# Side-chain swaps in a minibinder against an Allobacillus DUF1659 protein

The target is a DUF1659 domain-containing protein from Allobacillus, possibly just one domain of it, and the binder is a 91-residue minibinder.

Target sequence: MASELKLDTQLQLLFETGIDQEGEVIIKRKNFNQVNTEADATALYTVANSLANLQAHPLHQIVRNNSYNIQN

Starting design: DDDDDFEFEVKKSNVNKVLIPLIELIKYMKSISSKIGRLMKKIYKKAKKGKKVSKKLVKKLIKLLKKSGQDKNIIDILEKVADKIDDDDDD

Computed backbone of the complex, before any changes:
Amino acid sequence: MASELKLDTQLQLLFETGIDQEGEVIIKRKNFNQVNTEADATALYTVANSLANLQAHPLHQIVRNNSYNIQN
Amino acid sequence: DDDDDFEFEVKKSNVNKVLIPLIELIKYMKSISSKIGRLMKKIYKKAKKGKKVSKKLVKKLIKLLKKSGQDKNIIDILEKVADKIDDDDDD
């Protein structure tokens, strides 16, 4: 039976930084790698919003990306 | 890099406001040694109280985090913070 080993967690903040010529929202990303794989979502949500408050662009989305080693 | 060209602005007037959430983020990173943790706690307490954090203290944190291979964006923000802090003085 195969299993997964979580290798890394990336925290990604997406900001609404403007409107393009076609009227679509411009999204820009700031990533933080090497997040502890056991960090809970509430903690990351709180920290992400605290960082977002340092600037005026609306925080569009907070994303966690995990990578795994799949092994048997 | 998978980042877009987006930077947090660091000014002399917001150094402590930047340090607080940045240190909160660092607490959730991998490979935070007890030495790094103690330094972070010292900086965090000063920032929360609105006290001046010395450039030397921030530079020491940067050096230790670089040695541990910490996230590049965290290092870059901390370097911007150190650059905005006036030179250490004893007053």

The binder's acidic N-terminal loop runs along a target strand, with binder Phe6 lying among target Phe15, Thr17, Lys28, Lys30, Gln55 and His57. Binder helix 1 rests against the target helix bearing Val47, Leu51 and Leu54, while helix 4 covers target Phe32.

Every structure and outcome here comes from computer prediction, not from experiment. Each mutant is built on, and compared with, the reference, meaning the best design so far. Swaps always refer to binder positions.

## 1. F6E/Q70Y

This mutant is predicted to bind far worse. In place of Phe6, glutamate keeps touching target Phe15 and forms a hydrogen bond to His57, but gives up Thr17, Lys28 and Gln55. A carboxylate probably cannot replace the ring's broad surface. Binder position 70 only grazes the target with either side chain.

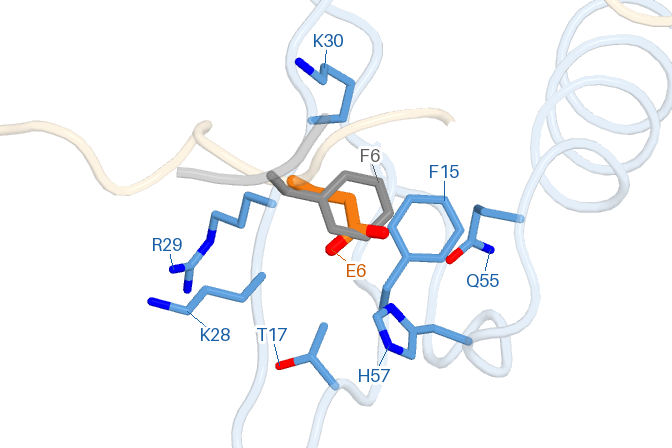
F6E near target Phe15, Lys30 and His57, with the old side chain gray, the new one orange and target residues blue. These views use one predicted model apiece and draw its polar contacts as dashes; the text goes by what most predictions agree on, which may be fewer bonds.

## 2. L22A/I77V

The modelled interface deteriorates. Ile77 in binder helix 4 reaches target Phe32, whereas valine, one carbon shorter, makes no lasting contact. Binder position 22 skims target Leu51 before and after. Both swaps remove nonpolar bulk, which may loosen the interface or the binder's own core.

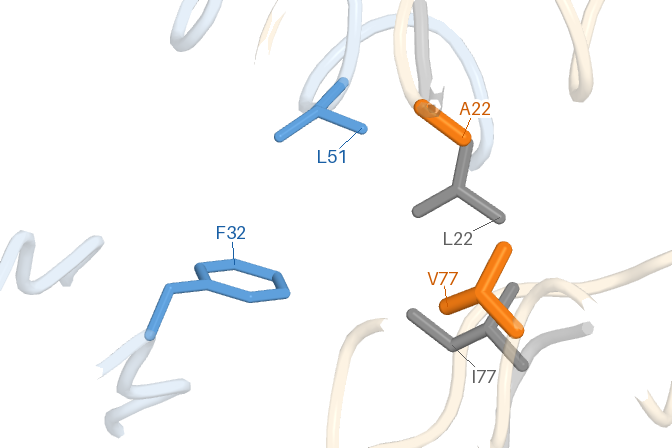
I77V and L22A with target Phe32 and Leu51.

## 3. D3N/F6Y

The predicted effect is positive, and this mutant becomes the reference. Binder Tyr6 keeps the phenylalanine's neighbors, adds backbone pairing with target Arg29, and forms hydrogen bonds to Gln55 and His57. A hydroxyl plausibly suits a ring site with a polar rim. Binder Asn3 lies against target Arg29 and bonds to Asn31, so it may share the credit.

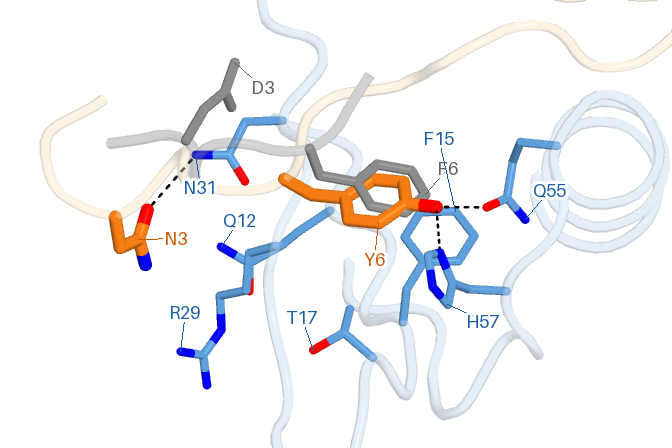
F6Y and D3N with target Arg29, Asn31, Gln55 and His57.

## 4. F8I/V18L

The mutant ranks higher and is the new reference. Binder Ile8 retains the ring's contacts with target Lys30 and Gln55 but leaves Leu54, which position 18 in helix 1 still touches. Binder Lys11 lets go of the target, while Glu9 gains a backbone hydrogen bond to target Gln55 and Lys17 reaches Leu54. The loop may simply settle better.

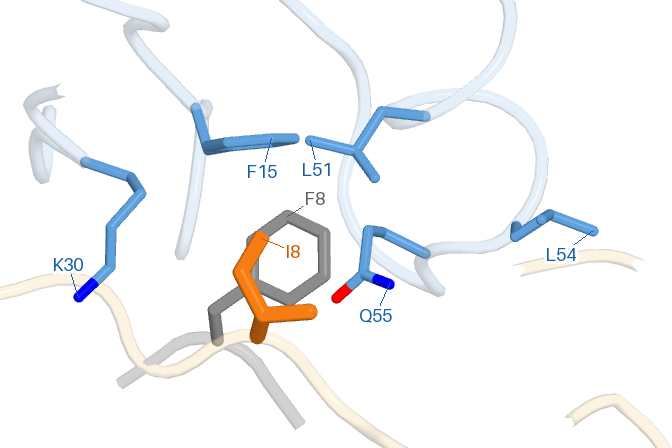
F8I beside target Lys30, Leu54 and Gln55.

## 5. E9V/Y28L

Predicted binding is worse. With valine at binder position 9, the backbone bond to target Gln55 disappears, and binder Asp5 also loses its pairing with target Arg29. In helix 1, Leu28 trades the tyrosine's contact with target Ala39 for Leu44, keeping Ala43. The disturbed loop is a possible cause, though neither swap is tested alone.

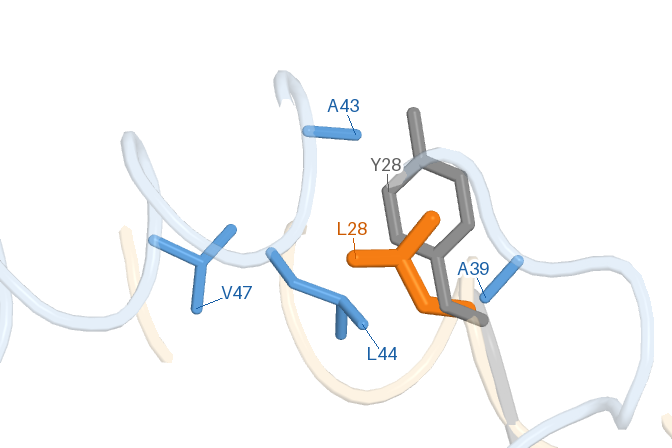
Y28L among target Ala39, Ala43 and Leu44.

## 6. D4F/M29Y

This mutant ranks far lower, and the prediction cannot place it reliably on the target. In the reference, binder Asp4 forms a salt bridge with target Lys30, and binder Met29 nestles against target Phe32 and Gln34. Losing the charge or crowding the methionine's site could be responsible, but the new contacts are unknown.

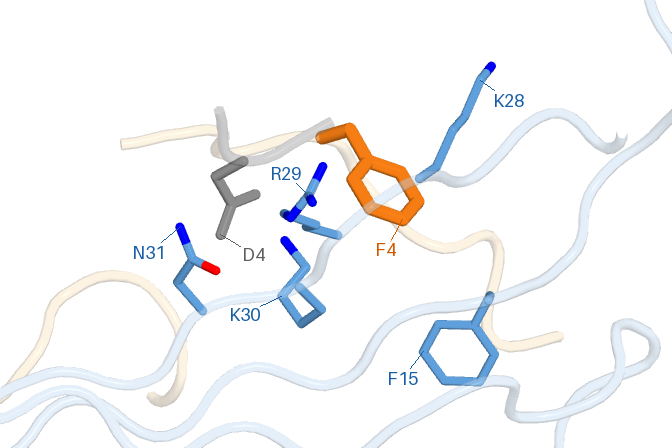
D4F laid onto the reference's pose, near target Lys30 and Asn31.

## 7. D5E/I8V

The predicted effect is strongly negative. Binder Asp5 lies against target Lys28 and pairs with the Arg29 backbone, while the longer glutamate merely brushes Arg29. Binder Val8 loses the isoleucine's snug contacts with target Lys30 and Gln55, and the Asp4 salt bridge goes too. Even conservative swaps seem able to unseat this loop.

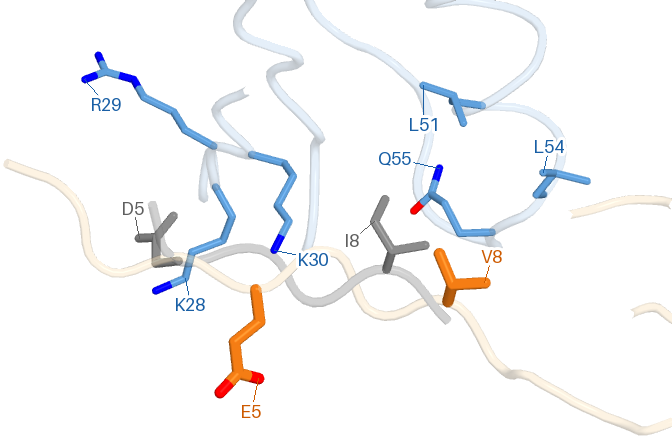
D5E and I8V with target Lys28, Arg29, Lys30 and Gln55.

## 8. D1M/Y6K

The modelled interface deteriorates sharply. Lysine at binder position 6 forfeits the tyrosine's whole network and brings a positive charge close to target Lys30, where repulsion is likely. At the binder's tip, methionine drops the hydrogen bond that Asp1 makes to target Asn33.

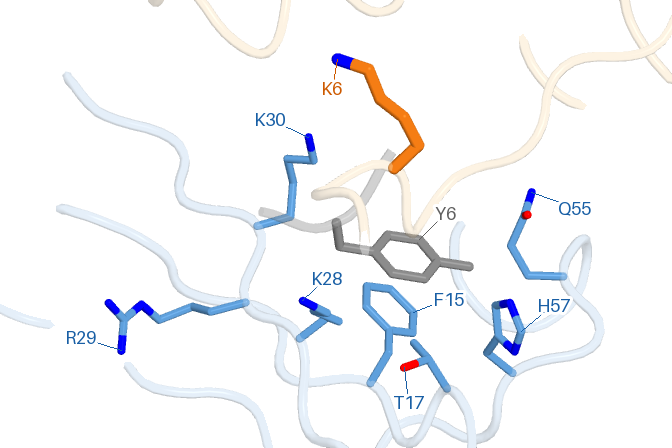
Y6K near target Phe15, Lys30, Gln55 and His57.

## 9. Y6F/D71N

The mutant is predicted to bind much worse. Binder Phe6 still touches target Phe15, Lys30 and Gln55, but the tyrosine's hydrogen bonds are gone. Binder Asn71 keeps the aspartate's bond to the target Asn33 backbone and loses the one to its side chain. Together with mutant 3, this suggests that the hydroxyl matters, although each comparison includes a second swap.

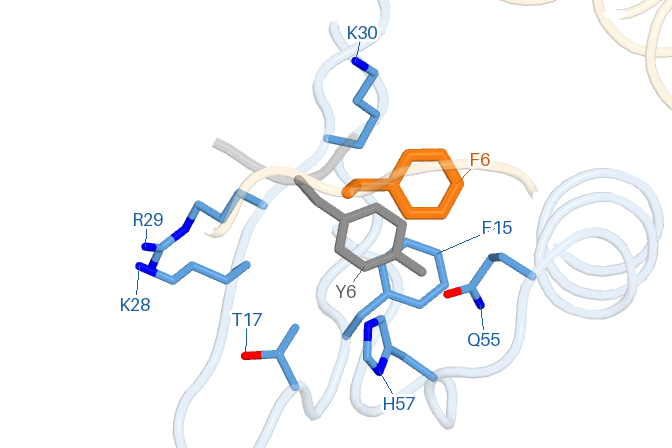
Y6F near target Phe15, Lys30, Gln55 and His57.

## 10. Y28L/S68A

The modelled interface improves, and both swaps enter the reference. Binder Leu28 again meets target Ala43 and Leu44, a nonpolar patch that should suit it, and keeps its backbone bond to Asn36. Position 68, in binder helix 3, stays clear of the target, so any benefit from alanine is presumably indirect. Since Y28L also appears in mutant 5, the opposite outcomes point to its partners: E9V hurts, S68A helps, or both.

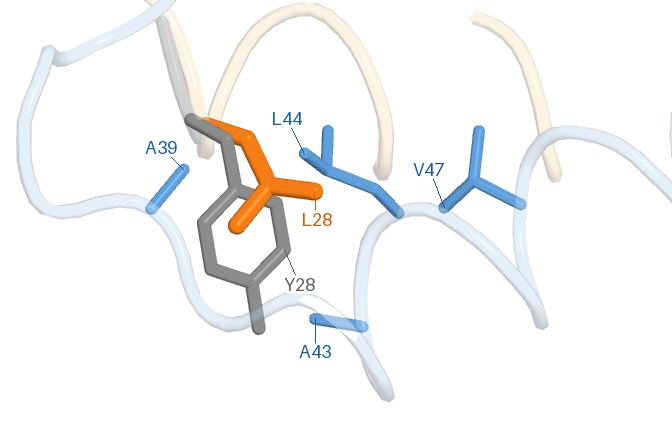
Y28L with target Ala39, Ala43, Leu44 and Val47.

## 11. L22H/E24F

This pair of helix 1 swaps ranks lower. Binder His22 touches target Leu51 as the leucine does, and position 24 remains at the fringe of target Val47. The contacts do not explain the drop, though polar histidine may be a poorer partner for a leucine.

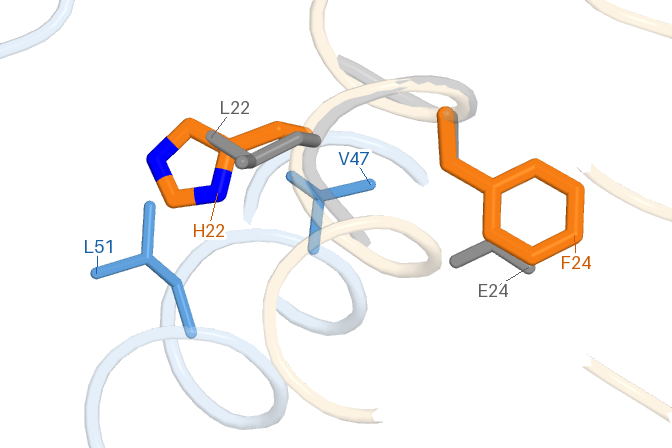
L22H and E24F with target Val47 and Leu51.

## 12. L28F/G69A

The predicted effect is negative. Binder Phe28 touches target Ala39, Ala43 and Val47 but gives up Leu44. Binder Ala69 preserves the glycine's backbone bond to target Gln34. Either the ring fits less well or the loop needs glycine's flexibility, and the contacts do not decide between them.

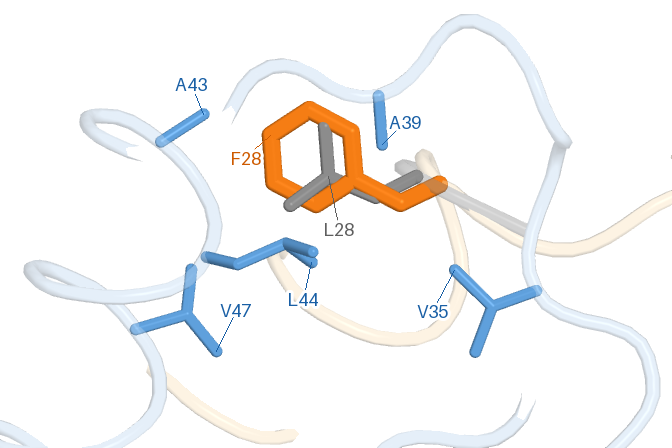
L28F among target Ala39, Ala43, Leu44 and Val47.

## 13. E7R/K17R

Predicted binding is essentially unchanged, so the reference stands. Binder position 7 hardly reaches target Gln55 with either charge. At binder position 17, arginine leans on target Leu54 as lysine does, probably through the nonpolar stem that both possess.

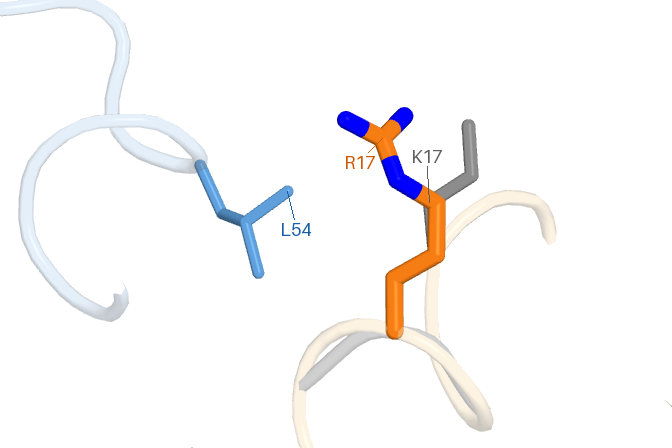
K17R beside target Leu54.

## 14. E7L/L28A

The mutant ranks far lower. Binder Ala28 keeps the backbone bond to target Asn36 but is too short to reach Ala43 and Leu44. Binder Leu7 newly contacts target Phe15 and Lys30, while binder Asp4 and Asp5 lose contacts along the target strand. Both the emptied patch and the disturbed loop may contribute.

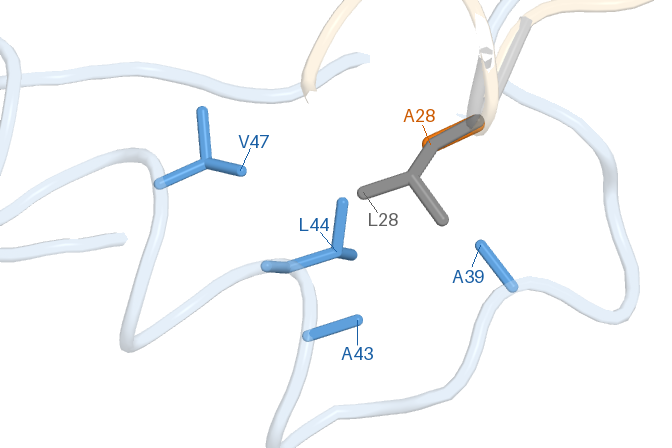
L28A with target Ala43 and Leu44.

## 15. I8M/M29P

The modelled interface worsens. Binder Met8 adds target Phe15 to the isoleucine's contacts, but Pro29 abandons the methionine's hold on target Phe32, Gln34 and Val35. Neighboring binder Leu28 also slips off target Ala43 and Leu44, suggesting that proline's rigid ring distorts the end of helix 1.

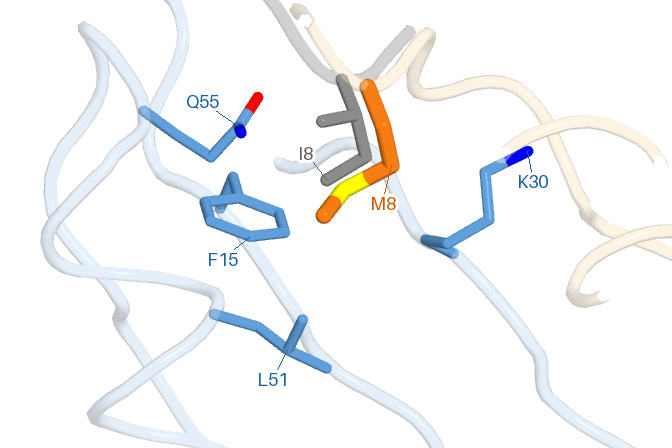
I8M near target Phe15, Lys30 and Gln55.

## 16. L18I/D71F

This mutant is predicted to bind far worse. Binder Asp71, in the loop before helix 4, touches target Phe32 and bonds to the Asn33 backbone, whereas phenylalanine finds no stable partner. Binder Ile18 still meets target Leu54, so the lost polar anchor is the likelier cause.

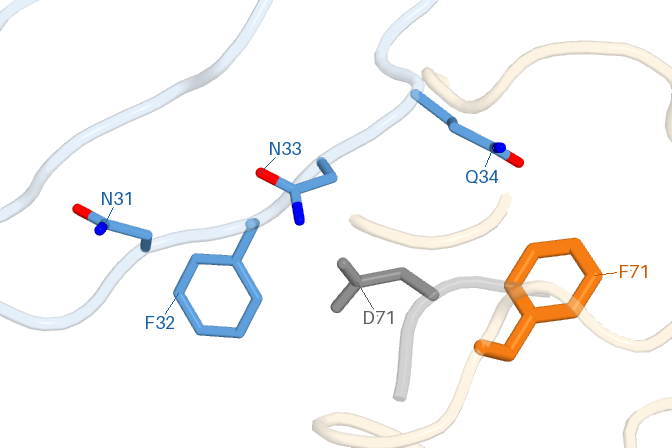
D71F near target Phe32, Asn33 and Gln34.

## 17. D4E/L25I

The predicted effect is neutral, and neither swap is kept. Binder Glu4 preserves the salt bridge to target Lys30 and the bond to the Asn31 backbone. Binder Ile25 keeps the leucine's contacts with target Phe32 and Val47 and adds Leu51. Both positions appear to tolerate a change of shape that conserves their chemistry.

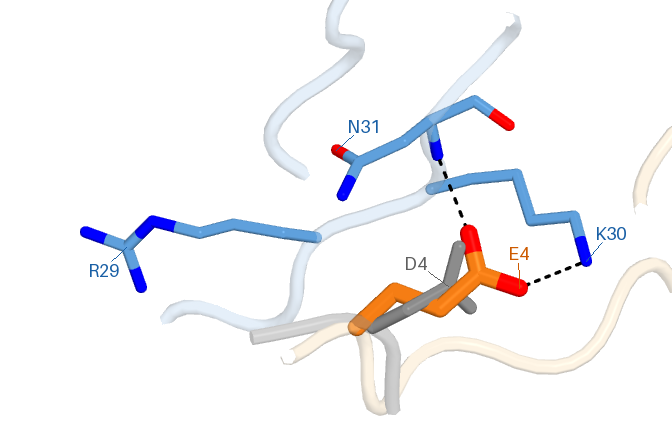
D4E with target Arg29, Lys30 and Asn31.

## The resulting design and what the target wants

The best design is mutant 10, which carries D3N/F6Y/F8I/V18L/Y28L/S68A. It ranks far higher than the start, and its interface is predicted with confidence.

Final design: DDNDDYEIEVKKSNVNKLLIPLIELIKLMKSISSKIGRLMKKIYKKAKKGKKVSKKLVKKLIKLLKKAGQDKNIIDILEKVADKIDDDDDD

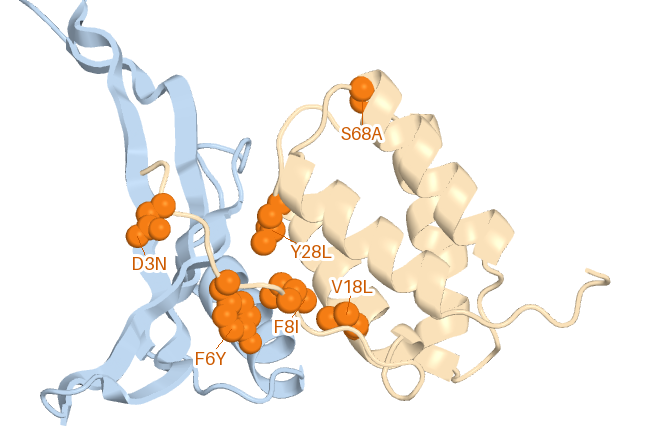
The whole final complex, with the target pale blue, the binder pale orange and the side chains that differ from the start as orange spheres.

Along the target strand from Lys28 to Asn31, the predictions favor a closely fitted binder loop. It has an acid at position 4 for target Lys30, aspartate at 5 and isoleucine at 8. Its centerpiece is Tyr6, which offers a ring to target Phe15 and hydrogen bonds to Gln55 and His57.

Against the target helix and Phe32, they favor aliphatic side chains of medium size: leucine at binder positions 18, 22 and 28, leucine or isoleucine at 25, and isoleucine at 77. Binder Met29 fills the space by target Phe32 and Val35, while Asp71 supplies a polar anchor at target Asn33.

The predictions argue against a charge at binder position 6, smaller side chains at 8, 28 or 77, proline at 29, and aromatic rings replacing the acids at 4 or 71. Because every swap is tested with a partner, these preferences remain inferences from paired changes.